The target is a flavodoxin from Bacillota, a small flavin-carrying electron transfer protein.

Target sequence: MKICIYYESLTGNTRQIAQAIQEACQTDAIYCGPYVPQKADLYFIGSWTNKGDCADAIQTCLKELKDAKIAYFGTCGFGGSDAYYERLFQRMHSHIDPSCQIIGHFYCPGKMPAAVKERYVSLLQAHPEDKKLQVSLQNFEDVKDRPNAQDLEEAKTWALKMIQEASR

Starting design, an 84-residue minibinder: PPLSPEEREALRSLADQYNAMFGDEPLSAAEVARELAGNPPLLRALLYGYFSDDPEEAEEYFRALARFFREHADDDGAFAPAFA

Predicted starting complex, target first:
């Protein structure tokens, strides 16, 4: 089986997931990096979350692929809600040519950039009584180490499942 | 002025983020918009996350949304059309 892994990463979160997938694919992964058109039996395609959508280069990739089997992965600086991940998935899915088949998806939280944390801290210093700002900053702390080792193991397990699904 | 398609999508995405952080039972996007209209610092924080590599764009959106909320402060139904 020939596997391509295409991804875009802002701060390294998506790259960590892509590297875990590449490890799980072993020698079947013939490419892992930015989108470069080439033929494969299965495409792992992944992106960080940019304005509630995948990155521009990944949107281009999704629009250009035809008759492809796609396993999609994504990261966002926001944790854990299946409903939120489903909405992100639906936005990404809107870019895909109808000839393609999405065989599964995997979303993982990712640490937020330090500059964003600094802005949250400054806002809370100016509004120390704002309880929802306090919770928002706590959420940043809750994801600061994500993707973690467990997330990477889950990504590998998911990738093996996608390889089995693509073999049918 | 009415919100642009991009501003409406941003507000919808912020509503998803809000519900994931703050609610056992999700609010509608219009209900979240009212919550954010009443908490400008939180709106600004969520926009900084949404535009994580572009704080100037986050401030542009903050001004547009704050203006929209101010113009529609007396109209309880106004926020639903923003998501139509």

The site on the target combines loop residues, including K51, F78 and M112, with helical surfaces bearing Y84, R87, Y120 and S136. The binder faces it mainly through helices 1 and 3. All structures and effects on binding described here are computed from a model's assessment of the interface, and none is measured.

## Candidate 1

The mutations are S13→L, A45→Y and S52→Q. Binder S13 grazes target G52 and Y84, A45 rests against target Y120 with a backbone hydrogen bond, and S52 lies loosely near target P113 and V116. Predicted affinity is lower than for the starting design. L13 reaches target R87, and Q52 settles against target M112, P113 and V116. Y45 adds target L133 and S136 but loses its hydrogen bond to Y120, so the ring may be too bulky here.

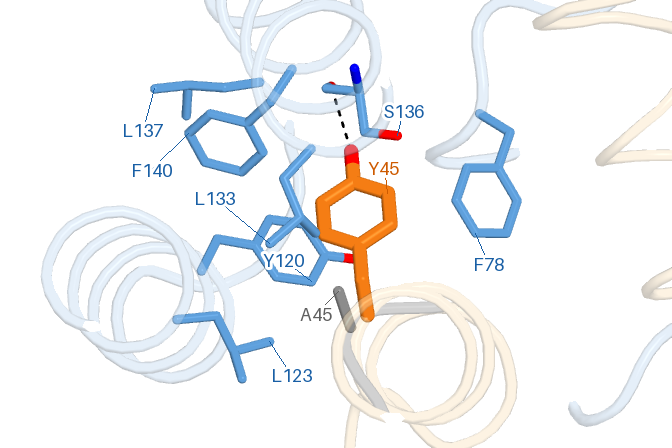
A45→Y, with the old side chain gray, the new one orange, and target residues including Y120, L133 and S136 blue. Throughout, dashed lines are the polar contacts of just the one model drawn; the discussion ignores those that don't recur across predictions.

## Candidate 2

A45→I, facing target Y120, accompanies S52→Q in the loosely engaged loop. Computed binding is essentially unchanged, and the starting design stays. I45 keeps the backbone hydrogen bond and adds target L123, L133 and S136, while Q52 sits as in candidate 1. Salt bridges to target K132 and K51 disappear, possibly offsetting the added packing.

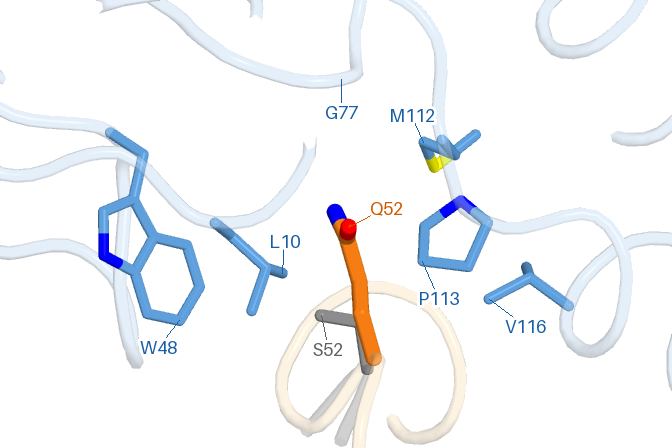
S52→Q beside target M112, P113 and V116.

## Candidate 3

L42→Q replaces a leucine lying against target K132, while S52→F and D53→Y replace loop residues that skim target L10 and W48. Predicted affinity holds level, so none is kept. Both rings now lie against L10 and W48, and Q42 hydrogen-bonds to target S136 and the L133 backbone. Lost polar links to target K132 and D130 may cancel these gains.

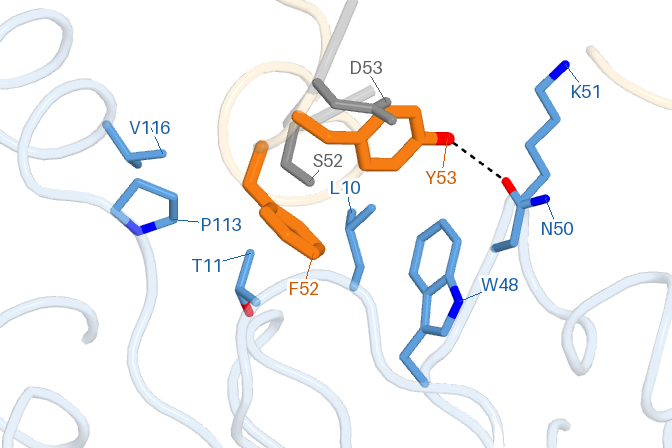
S52→F and D53→Y near target L10, W48, N50 and P113.

## Candidate 4

M21→R alters a helix 1 residue touching target F78 and S136, and Y61→D a helix 4 residue with no stable target contact. Computed binding goes down sharply. Neither new residue can be placed reliably, so contacts offer no explanation. A charge beside F78 may be costly, or losing the tyrosine may disturb the binder's fold.

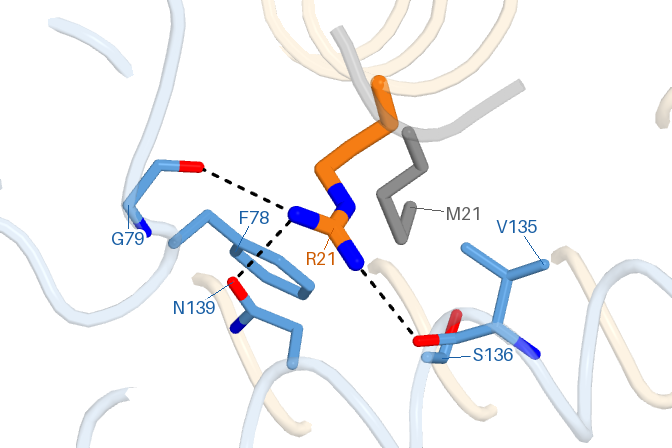
M21→R with target F78, S136 and N139.

## Candidate 5

Q17→M and M21→Q exchange side chains along helix 1. Both original residues touch target F78, with Q17 also meeting target Y84 and M21 target S136. The pair is predicted to strengthen binding, and this becomes the best design so far. Those contacts persist, and Q21 adds a hydrogen bond to S136. Methionine plausibly suits the aromatic patch and glutamine its polar edge, although their contributions are not separated.

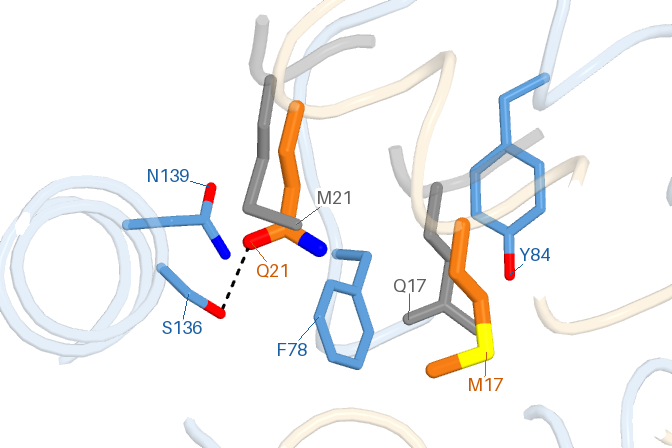
M21→Q and Q17→M beside target F78, Y84 and S136.

## Candidate 6

Q21→H replaces the new partner of target S136, and Y48→Q removes a helix 3 ring lying against target R119 and L123. Predicted binding is much weaker than for candidate 5. H21 hydrogen-bonds to the backbone of target G79 instead of S136, and Q48 no longer reaches L123. Either the redirected bond or the lost ring could be responsible.

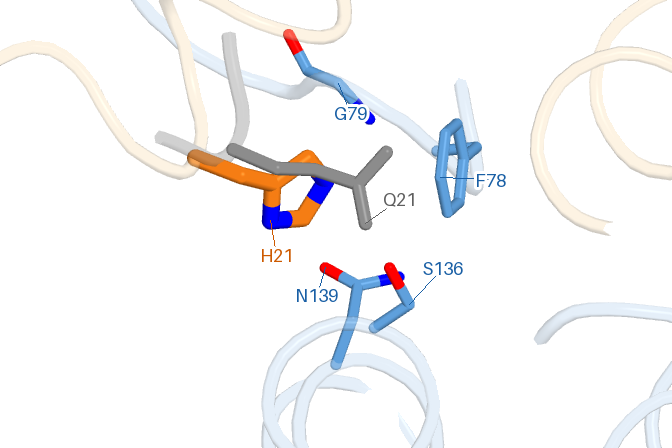
Q21→H among target F78, G79, S136 and N139.

## Candidate 7

This candidate combines D16→P, F22→N and L46→F. Binder D16 forms a salt bridge with target R87, F22 contacts target K132 and V135, and L46 touches target F78. The combination is expected to reduce affinity and is dropped. P16 loses R87, N22 has no lasting contact, and F46 still meets F78. Besides these losses, proline may distort helix 1.

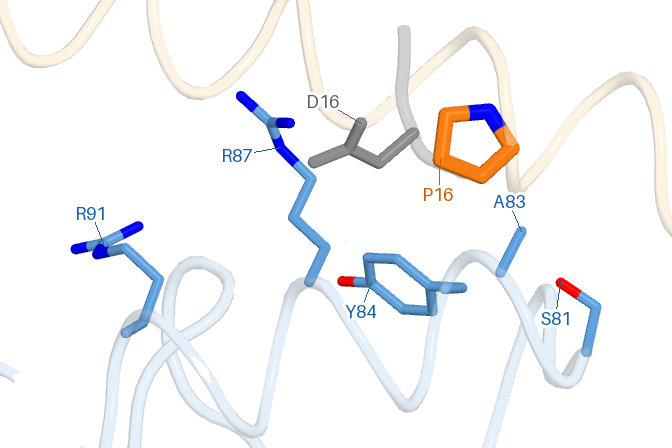
D16→P near target Y84 and R87.

## Candidate 8

Q21→M replaces the hydrogen-bond partner of target S136, P41→K a neighbour of target H127, and S52→F the lightly engaged loop serine. Predicted affinity is far lower than for candidate 5. M21 loses the hydrogen bond, K41 adds target L133, and binder L46 leaves target F78. F52 lies against target M112 and P113, a different placement from candidate 3, so its effect may depend on the surrounding residues.

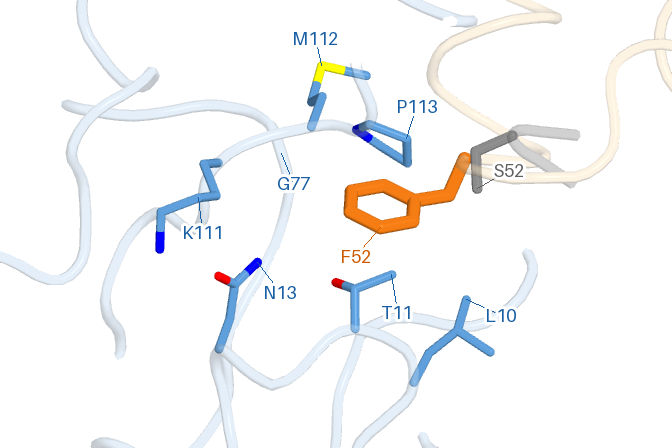
S52→F with target L10, M112 and P113.

## Candidate 9

The mutations are M17→E, P41→A and Y50→F. Binder M17 spans target F78 and Y84, P41 touches target H127, and the Y50 side chain hydrogen-bonds to the backbone of target K51. Computed binding goes down, leaving candidate 5 in place. A41 retains H127, but E17 loses Y84, and F50 hydrogen-bonds to K51 only through its backbone. Charge on the aromatic patch and the missing hydroxyl are both plausible costs.

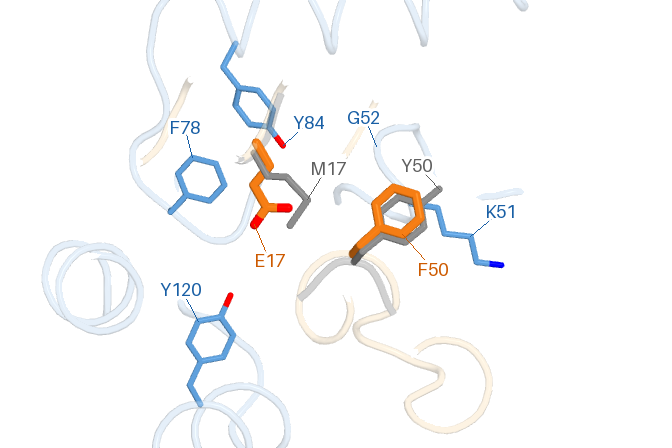
Y50→F and M17→E with target K51, F78 and Y84.

## Candidate 10

G23→N changes a loop residue without a regular target partner, P41→A the contact with target H127, and G49→T a helix 3 glycine that only brushes target F78, M112, V116 and Y120. Predicted affinity is higher, and all three mutations pass into the best design so far. T49 rests against M112 and hydrogen-bonds to Y120, whereas N23 and A41 gain no contacts. Threonine filling a gap is a likely explanation, though it is not tested alone.

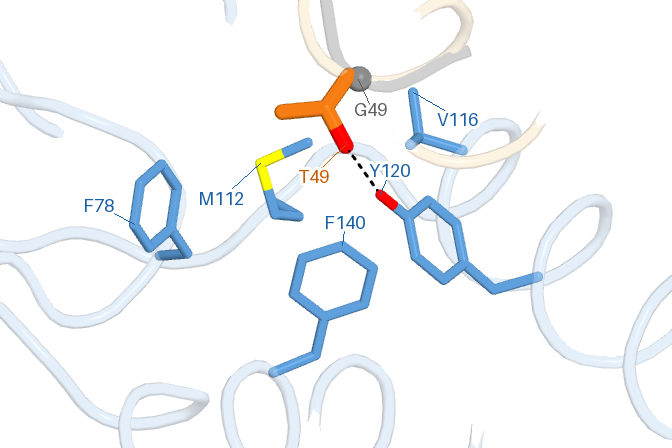
G49→T among target F78, M112, V116 and Y120.

## Candidate 11

M17→Q and A41→P restore starting residues, the first against target F78 and Y84 and the second against target H127. Predicted binding is about the same, and candidate 10 is retained. Both positions keep their partners. This suggests that M17 and A41 are not essential to the earlier gains, unless the reversions offset each other.

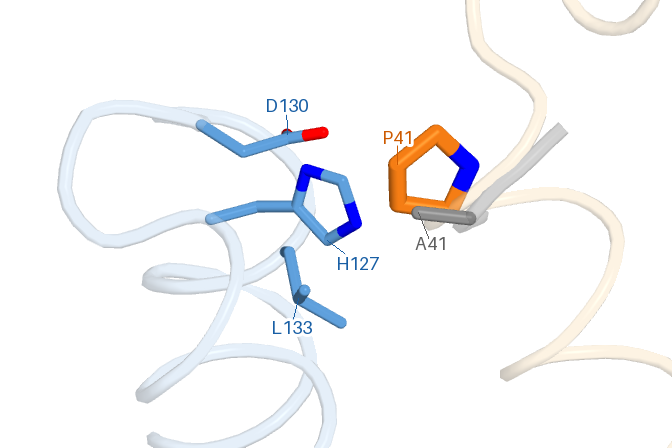
A41→P near target H127, D130 and L133.

## Candidate 12

Q21→M replaces a glutamine that now hydrogen-bonds to target S136 and N139, while L65→M and A84→Q affect positions without persistent target contacts. Computed binding hardly moves, and none is adopted. M21 touches target F78, S136 and N139 without hydrogen bonds, and the other two remain unengaged. Packing may therefore substitute for the polar bonds in this background.

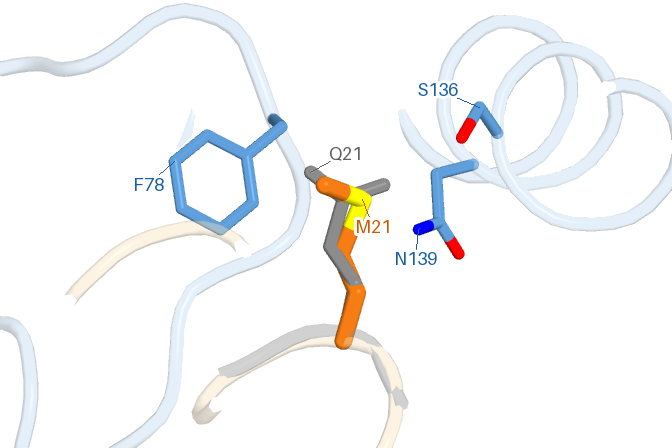
Q21→M beside target F78, S136 and N139.

## Candidate 13

A20→H, R44→Y and S52→Y each introduce a ring. Binder A20 sits against target F78 and Y84, R44 against target L123, and S52 at the edge of the target's loops. Together they are predicted to weaken binding greatly relative to candidate 10. H20 trades Y84 for target G80 and S81, Y44 keeps L123, and Y52 engages target L10, W48, M112 and P113. Binder D16, M17 and Y48 all lose some packing, suggesting that the added bulk displaces established contacts.

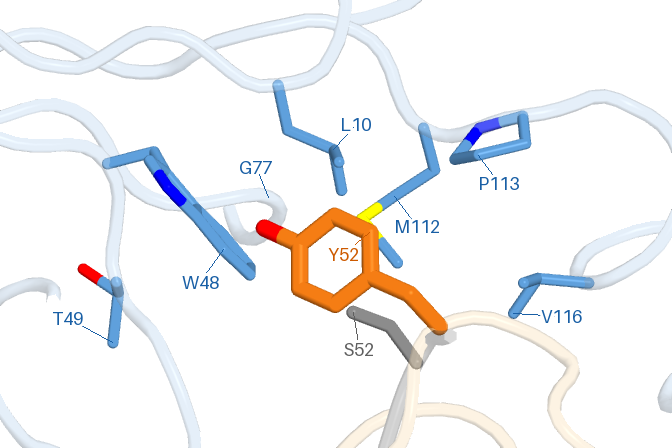
S52→Y among target L10, W48, M112 and P113.

## Candidate 14

Q21→L, T49→V and Y50→D replace side chains that hydrogen-bond to the target at S136 and N139, at Y120, and at the K51 backbone, respectively. Predicted affinity is much lower, and the set is discarded. All those side-chain bonds vanish, although salt bridges to target K132 and K51 reappear elsewhere. Valine resembles threonine in size but lacks its hydroxyl, and the combined loss of hydrogen bonds probably outweighs the recovered charge pairs.

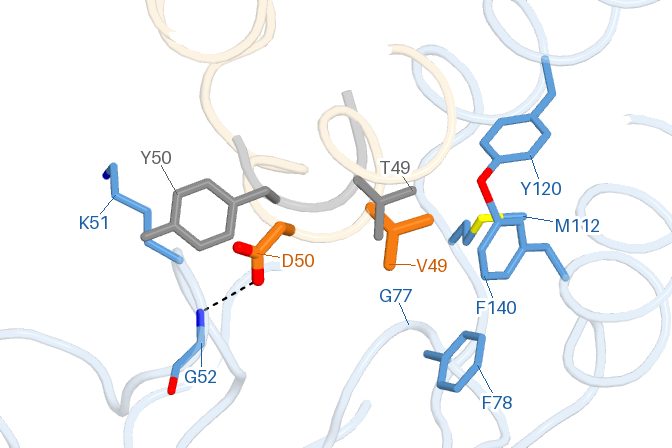
Y50→D and T49→V with target K51, G77, M112 and Y120.

## Candidate 15

D16→E lengthens the acid paired with target R87, R44→F replaces a contact with target L123, and D53→G removes a side chain touching target L10. Against candidate 10, predicted binding is weaker. E16 still touches R87 but loses the salt bridge and backbone hydrogen bond. F44 shifts to target R119, G53 leaves L10, and binder Q21 loses its bond to target N139. The acid's length may matter, though the other mutations could contribute.

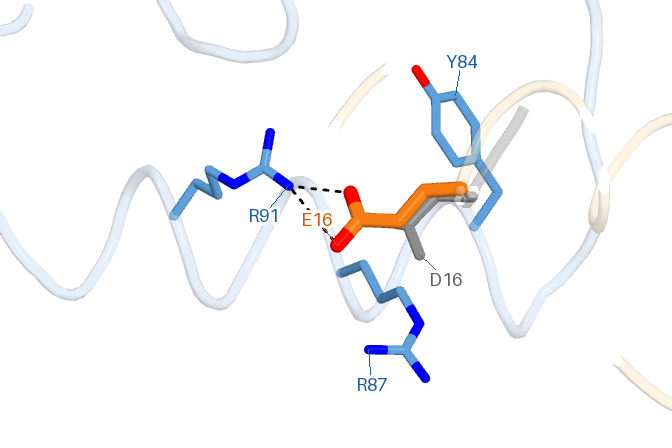
D16→E beside target Y84, R87 and R91.

## The resulting design

Candidate 10 is the best overall, carrying Q17→M, M21→Q, G23→N, P41→A and G49→T. Its predicted binding is far stronger than that of the starting design, and its interface is modelled with confidence.

Final sequence: PPLSPEEREALRSLADMYNAQFNDEPLSAAEVARELAGNPALLRALLYTYFSDDPEEAEEYFRALARFFREHADDDGAFAPAFA

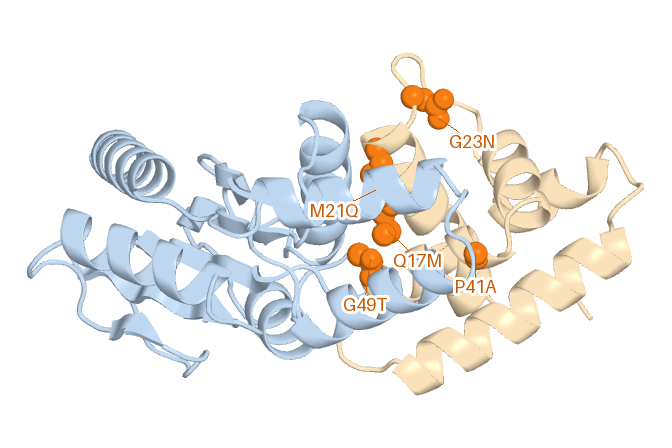
The final complex, with the target pale blue, the binder pale orange, and side chains that differ from the start as orange spheres.

On binder helix 1, the predictions favor glutamate at 9 and aspartate at 16, opposite target R91 and R87. Around target F78 and Y84 they favor uncharged residues: a small alanine at 20, and methionine or glutamine at 17 and 21. Binder Y18 and F22 supply rings against target K132.

On helix 3, they favor alanine at 45, with isoleucine apparently tolerated, and tyrosine at 48 against target R119 and L123. Threonine at 49 combines packing against target M112 with a hydrogen bond to target Y120, while tyrosine at 50 offers its hydroxyl to the target K51 backbone.

Because mutations come in groups, the warnings are inferences. The predictions disfavor combinations that put charge beside target F78, break the salt bridge to target R87, or strip several hydrogen bonds at once. Larger residues at binder position 52 add contacts but never accompany better predicted binding, so new packing appears useful mainly when it leaves the principal polar contacts intact.